The target is a putative TetR-family transcriptional regulator from Mycobacteroides abscessus.

Target sequence: MDDLLKAVCVEIQRRRAAEWAKLLNPVTTGSDVAADELATILARYVSDSCNAHSVTGKLARAHHALMVIAQHRPVLHLSLAEENREHVRLLREALQRMKASASHLDAVLVSKYLTGAVAEQLAIPDAGLAPQADITALLAALT

Starting nanobody (VHH), numbered sequentially along the chain: DVQLVESGGGLVQPGGSLRLSCAASESISDIYFLAWYRQGPGEQRELVAVIFDGGSTAYADSVKGRFTISRDNAKNMVYLLMSNLRPEDTAVYYCNRLFFDPWGQGTQVTVSS

This is the structural model for those sequences.
Amino acid sequence: MDDLLKAVCVEIQRRRAAEWAKLLNPVTTGSDVAADELATILARYVSDSCNAHSVTGKLARAHHALMVIAQHRPVLHLSLAEENREHVRLLREALQRMKASASHLDAVLVSKYLTGAVAEQLAIPDAGLAPQADITALLAALT
Amino acid sequence: DVQLVESGGGLVQPGGSLRLSCAASESISDIYFLAWYRQGPGEQRELVAVIFDGGSTAYADSVKGRFTISRDNAKNMVYLLMSNLRPEDTAVYYCNRLFFDPWGQGTQVTVSS
């Protein structure tokens, strides 16, 4: 069970990393970006993660299920921690196009919001989530 | 959502073989991975075999060398070929793609003399 579960986890993580890079690579390789432009891009990530029919949304549901399972399956802890570090690293690179001095902590805080917003929307679909407005306020506070 | 319907279970003697089928209601060619699970009497459901969209496979240790998962994207089918069956393989077998997705009815496999 644990080896098979770990193999599935790693493959989900590989696919999630590809979707994350596809979203952010235009930002990290492009010109500097305004806070509202980056907020729109990150809000799209939340929307896609909550779409049950999109690749990103199917992977988000699988990821959140793995997070719940990990509470009782320590074999998943190292790979999930590694995925989170890479997620945050690329996010920081994107934030640095908005604000060159963006810190690791800035990226962690934005990442925690994104993860929480997706988790809440998956659990409570009609909760009235407003990710564009929330992310705009968060990014404004960083600048 | 894609519906996945299991079939092909039955009563088989120890050492026998059986092929389970899983029919999908929609195309499976872009489905990330497909898996067989099983649940024995009084036990939790466990992952048995997985096949990824690129064709690579992985198996639980308890079935390695005895079970083979395959997919036929053209027919929207997933299969589990079970060989050298043992009484401990007795379970309801389920086909699914994600943890916590809705489960089908499953197909009963009983290995008994």

All structures and binding effects described here are predicted by computation and have not been measured in the laboratory.

Trial 1 changes the binder's aspartate 53 to glycine. In the starting design, which serves as the template, this CDR2 residue forms a salt bridge with the target's Arg15. The change is computed to be unfavorable, and the template keeps Asp53. The variant cannot be placed on the target with confidence, so its contacts are unknown. Glycine removes the negative charge and makes the backbone more flexible, and either could weaken the fit.

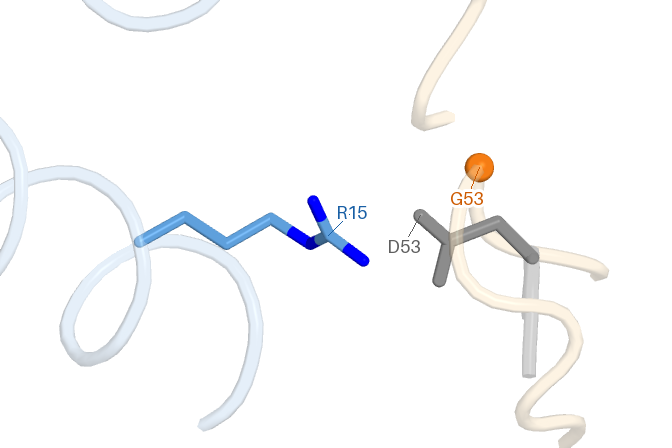
Aspartate 53 to glycine beside the target's Arg15, with the old side chain in gray, the new residue in orange and the target in blue. The close-ups each come from a single predicted structure, whose polar contacts are dashed; only those that persist from model to model count as bonds in the text.

Trial 2 changes phenylalanine 33 to leucine in CDR1, where the aromatic ring rests against the target's Val8 and Ile12. Predicted affinity is higher, and the Leu33 design becomes the template. Leucine still touches Val8 but no longer reaches Ile12. Elsewhere, the binder's Leu98 comes to pack against the target's Ala65, while Asp53 loses its salt bridge to Arg15. The smaller side chain may let the binder settle differently against the helices, with the benefit arising in CDR3 more than at position 33 itself.

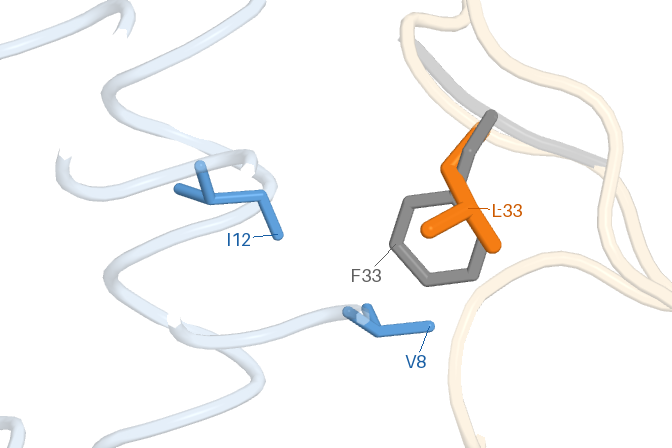
Phenylalanine 33 to leucine near the target's Val8 and Ile12, with the old binder laid onto the new pose.

In trial 3, the change is leucine 98 to alanine. This CDR3 leucine lies against the target's Ala65 and Leu66. Predicted affinity is much lower, so Leu98 stays. Alanine makes no consistent contact with the target, and the neighboring Phe99 picks up contacts with the target's Val8, Ala65 and Leu66. That rearrangement apparently cannot replace the leucine, whose branched, nonpolar side chain is well suited to covering this hydrophobic helix surface.

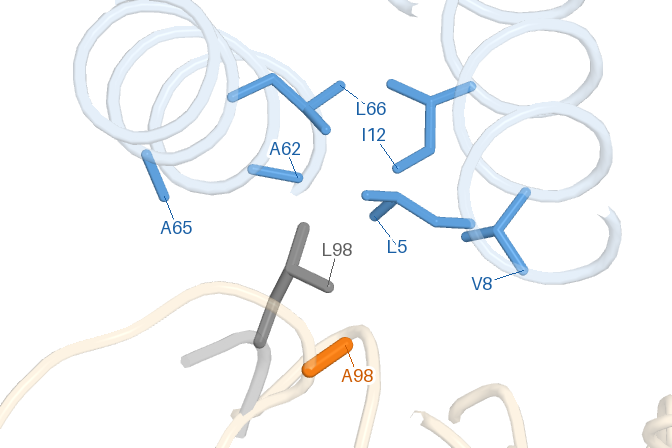
Leucine 98 to alanine, shown with the target's Leu5, Val8, Ile12, Ala62, Ala65 and Leu66.

Trial 4 changes serine 56 to alanine, at a CDR2 position that has no stable contact with the target. Predicted affinity is essentially unchanged, and the template retains serine. The alanine only grazes the target's Arg15. Both side chains are small and lie at the margin of the interface, so the hydroxyl group probably has little to contribute.

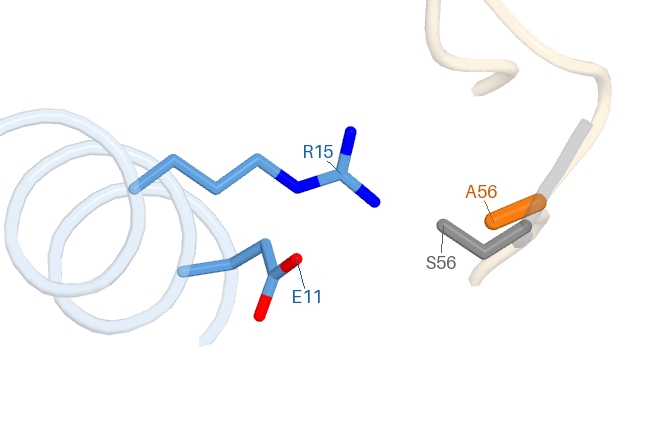
Serine 56 to alanine, shown with the target's Glu11 and Arg15.

Trial 5 changes tyrosine 32 to histidine. In the template, this CDR1 tyrosine lies against the target's Ile12, Arg15, Lys58, Leu59 and Ala62. The change is computed to be strongly unfavorable and is not carried forward. Histidine holds no lasting contact with the target, and the loss spreads: the binder's Asp30 stops packing on the target's His53, and Leu98 leaves Ala65 and Leu66, although Phe99 gains a contact with Ala65. The site is made largely of aliphatic carbon bordered by positive charges, which is likely a poor setting for the smaller, more polar imidazole ring.

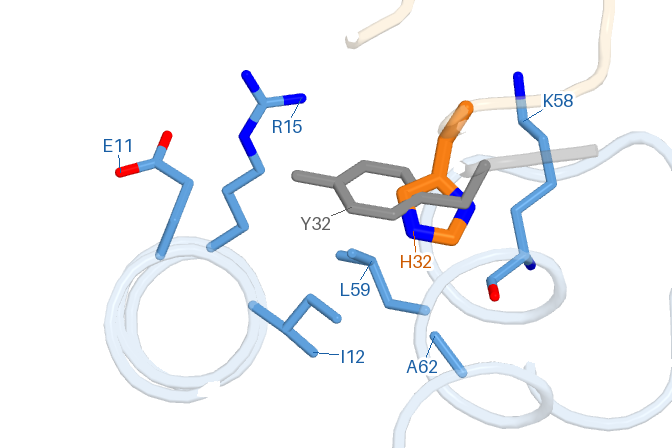
Tyrosine 32 to histidine among the target's Glu11, Ile12, Arg15, Lys58, Leu59 and Ala62.

Trial 6 changes aspartate 30 to glycine, also in CDR1. The aspartate sits against Ala52 and His53 in a target loop and forms a hydrogen bond with His53. Predicted affinity is lower, and Asp30 remains in the template. Glycine merely brushes the target's Ala52 and Lys58, and the binder's Leu33 loses its contact with Val8. With no side chain to bond to the histidine, CDR1 probably loses an anchor at this end of the site.

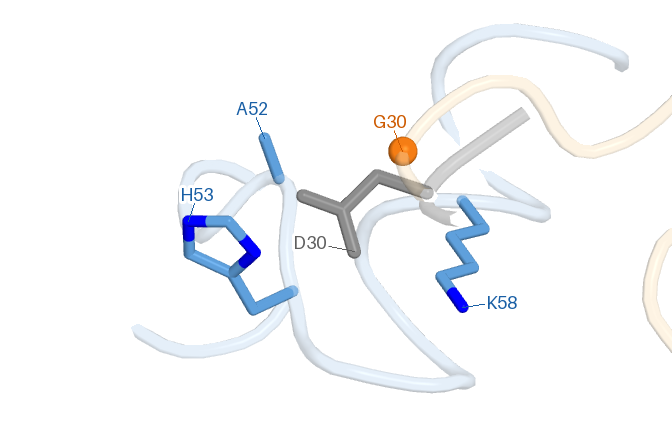
Aspartate 30 to glycine, shown with the target's Ala52, His53 and Lys58.

In trial 7, the binder's tyrosine 59 is changed to arginine. This CDR2 tyrosine makes only glancing contact with the target's Leu4. The change is computed to be neutral, leaving the template as it is. Arginine touches Leu4 just as lightly, and a backbone hydrogen bond appears between the binder's Arg45 and the target's Arg73, without evident benefit. That a charged side chain can replace an aromatic one suggests that position 59 is mostly exposed to solvent.

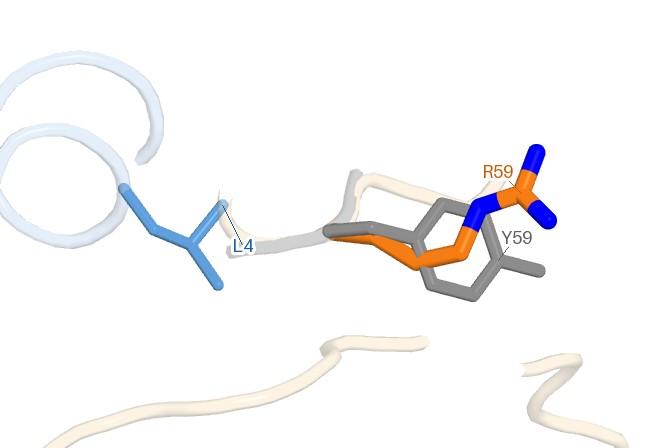
Tyrosine 59 to arginine near the target's Leu4.

Trial 8 changes serine 29 to tryptophan in CDR1. The serine is linked to the target's Lys58 by a backbone hydrogen bond. Predicted affinity stays about the same, and serine is kept. Tryptophan skims the target's His53 and Lys58, and the hydrogen bond is no longer seen. A large ring helps mainly when it can be buried, and here it seems to find room but no surface to settle into.

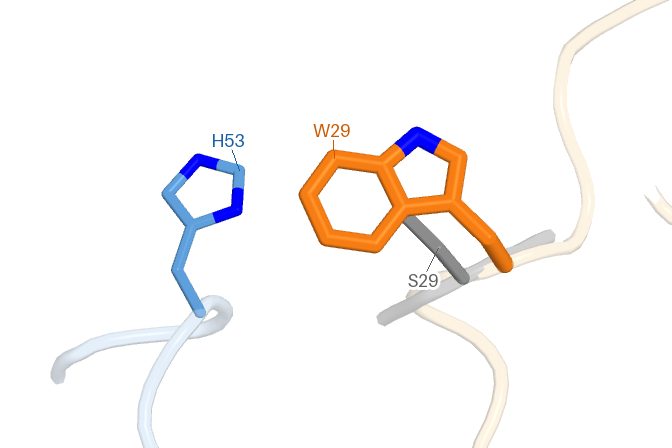
Serine 29 to tryptophan, shown with the target's His53.

Trial 9 changes aspartate 30 to glutamine, replacing the residue that packs against the target's Ala52 and His53 and hydrogen-bonds to the latter. This change is computed to be unfavorable, so the template again keeps Asp30. Glutamine still lies against His53, but the hydrogen bond and the Ala52 contact are gone. Taken with the glycine variant, this suggests that simply occupying the position is not enough. The short reach of aspartate, its charge, or both appear to suit this loop.

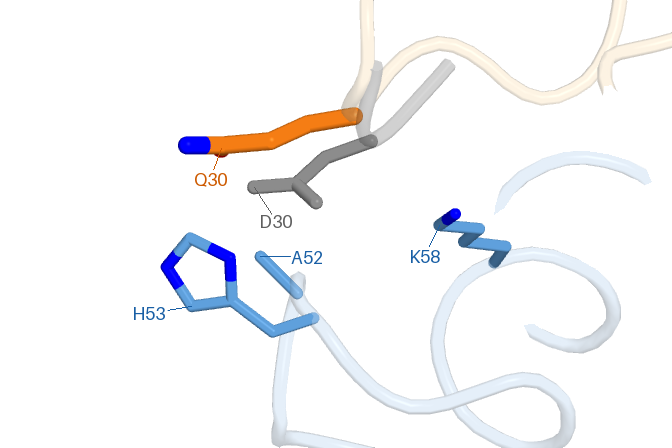
Aspartate 30 to glutamine, shown with the target's Ala52, His53 and Lys58.

Trial 10 changes the binder's aspartate 53 to glutamate. In the current template, its salt bridge is with the target's Lys58. There is no appreciable change in predicted affinity, and aspartate stays. Glutamate preserves the salt bridge, and the binder's Asp30 also comes to pack against Lys58 and pair with its charge. A flexible lysine can probably accommodate either length of acid. Since glycine fares worse at position 53, albeit in an earlier template, the carboxylate seems to matter more than its exact reach.

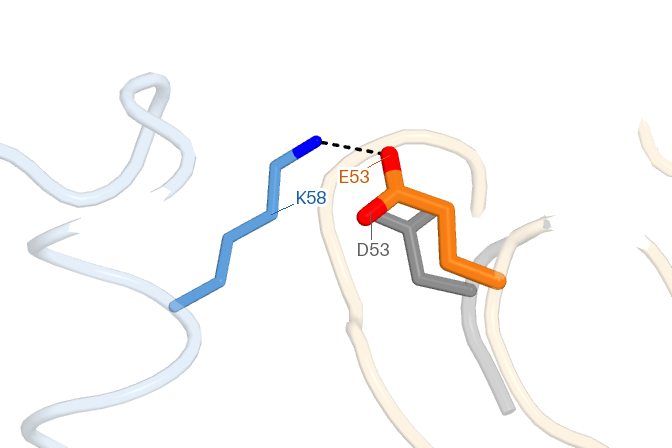
Aspartate 53 to glutamate beside the target's Lys58.

In trial 11, leucine 98 is changed to glycine, removing the CDR3 side chain that covers the target's Ala65 and Leu66. The change is computed to be highly unfavorable, and Leu98 is retained. Glycine has no steady contact with the target. The binder's Phe99 takes up contacts with Ala65 and Leu66, and Phe100 with Ala65, while Leu33 loses touch with Val8. As with alanine, the neighboring rings do not make up the loss, which points to a need for hydrophobic bulk at position 98 itself.

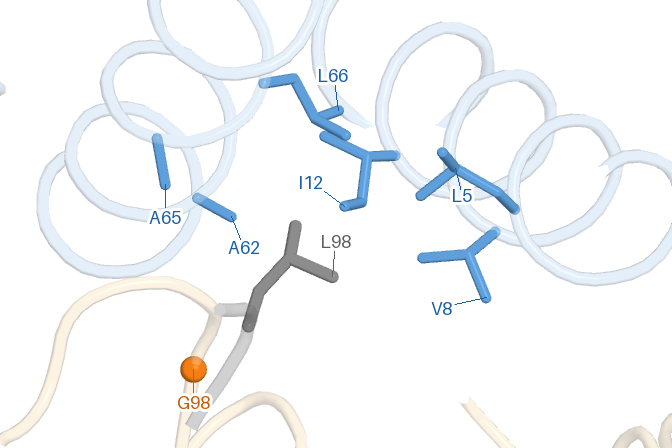
Leucine 98 to glycine, shown with the target's Leu5, Val8, Ile12, Ala62, Ala65 and Leu66.

Trial 12 changes valine 50 to isoleucine in CDR2, where the valine packs against the target's Leu4 and Val8. Predicted affinity is far lower, and the template keeps Val50. Isoleucine holds on to Val8 but loses Leu4. That difference in contacts hardly explains so large a drop. One possibility is that valine already fills a tight space, so that even an extra methylene group disturbs the seating of the target's N-terminal helix.

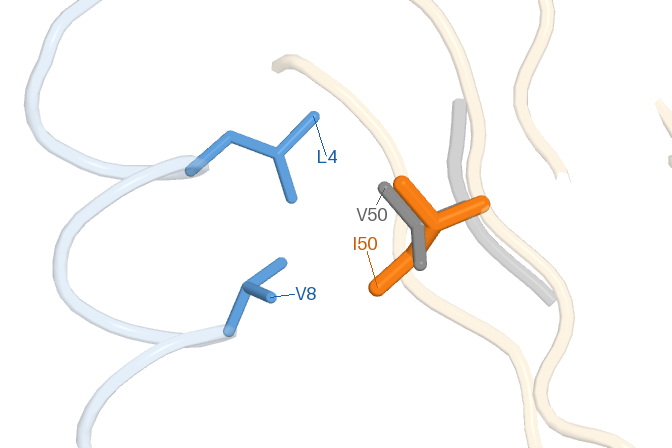
Valine 50 to isoleucine against the target's Leu4 and Val8.

Trial 13 changes the binder's alanine 58 to leucine. This CDR2 alanine only just reaches the target's Leu4. The change is computed to be favorable, and Leu58 joins Leu33 in the new template. The leucine packs against the target's Ala7 and Val8, while Leu33 gives up its own contact with Val8. The longer side chain probably covers nonpolar helix surface that alanine leaves open. Unlike position 50, this position appears to have room for added bulk.

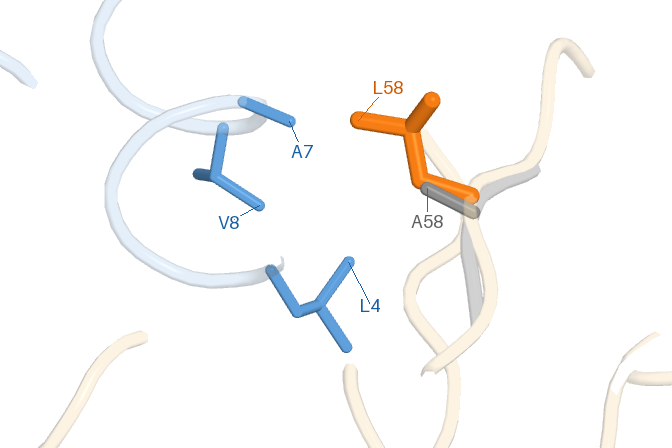
Alanine 58 to leucine, shown with the target's Leu4, Ala7 and Val8.

Trial 14 changes tyrosine 32 to leucine. In this template, the tyrosine hydrogen-bonds to the target's Arg15 and packs against its Lys58 and Leu59. Predicted affinity is higher, and Leu32 is carried forward. Leucine keeps the packing on Lys58 and Leu59, and although it cannot bond to Arg15, the binder's Asp53 regains a salt bridge to that arginine. Some other contacts lapse: the backbone hydrogen bond between the binder's Ser29 and Lys58, and the packing of Phe52 on the target's Val8 and of Leu98 on its Ile69. Together with the histidine variant, the result suggests that position 32 needs hydrophobic packing more than a ring or a hydroxyl group. Removing the tyrosine may also free Arg15 to pair with the aspartate.

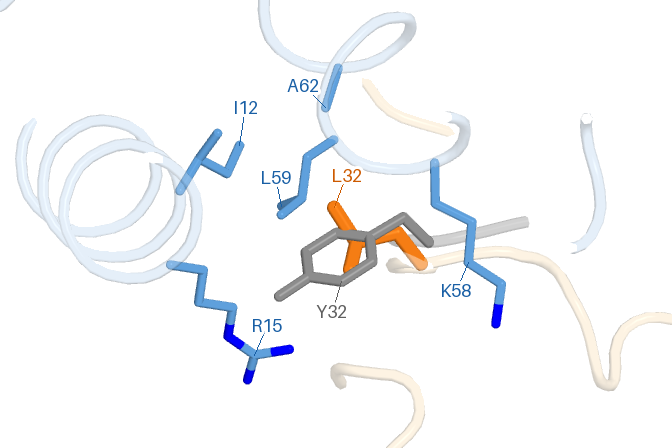
Tyrosine 32 to leucine among the target's Ile12, Arg15, Lys58, Leu59 and Ala62.

Trial 15 changes serine 29 to aspartate. The serine now makes only slight contact with the target's Lys58. The change is computed to have little effect, and Ser29 stays. Aspartate is just as marginal and forms no salt bridge with the lysine, while the binder's Leu98 recovers its contact with the target's Ile69. As the tryptophan variant also suggests, position 29 probably lies too far out for its side chain to matter much.

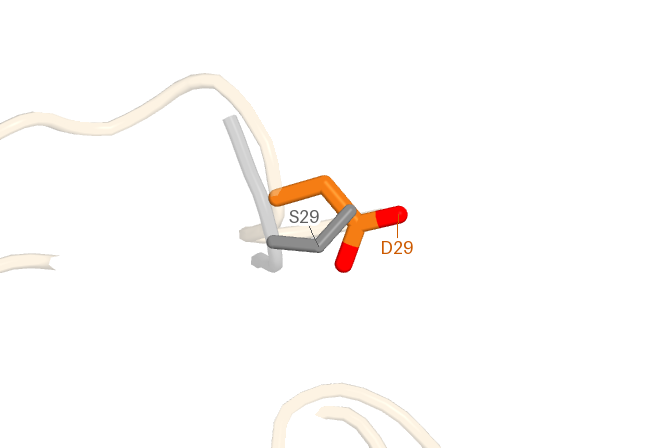
Serine 29 to aspartate, with no target residue close enough to be drawn.

The best design overall combines phenylalanine 33 to leucine, alanine 58 to leucine and tyrosine 32 to leucine. Its predicted affinity is much higher than that of the starting nanobody, and its interface is modelled with confidence.

Final sequence: DVQLVESGGGLVQPGGSLRLSCAASESISDILLLAWYRQGPGEQRELVAVIFDGGSTLYADSVKGRFTISRDNAKNMVYLLMSNLRPEDTAVYYCNRLFFDPWGQGTQVTVSS

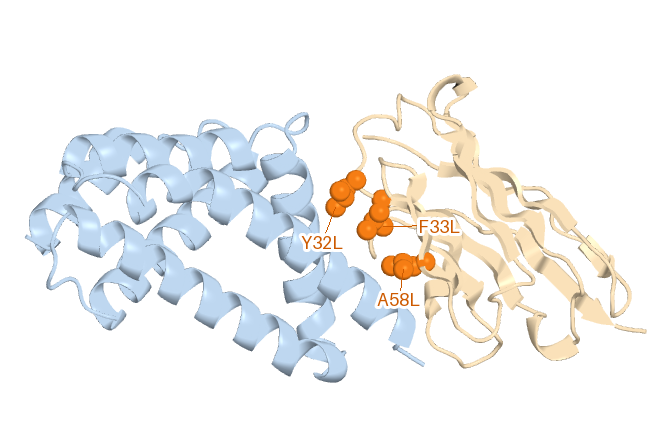
The whole final complex, with the target in pale blue, the binder in pale orange and the side chains that differ from the start as orange spheres.

The predictions favor a binder that covers this target's nonpolar helix surfaces with closely sized hydrophobic side chains. The binder's Leu98 lies on the target's Ala62, Ala65 and Leu66, its Leu32 on Lys58 and Leu59, its Val50 on Leu4 and Val8, and its Leu58 on Ala7 and Val8. Leucine is also preferred to phenylalanine at position 33, although it has no steady target contact in the final model. The binder's Leu47 (on Leu4 and Leu5), Phe52 (on Glu11 and Arg15) and Phe99 (on Leu5, Ile69 and Arg73) add further packing, but no trial tests them.

Around this core, the predictions favor aspartate at binder position 30 to hydrogen-bond with the target's His53, and an acidic residue at binder position 53 to pair with Arg15 or Lys58. Binder positions 29, 56 and 59 tolerate the changes tried but gain nothing from them. The binder's Asp61 remains close to the like-charged Asp3 of the target, and the effect of relieving this is untested. The changes computed to cost the most are shrinking Leu98, placing histidine at position 32 and enlarging Val50 to isoleucine. Removing the carboxylate at position 30 or 53 is also predicted to lower affinity and is best avoided.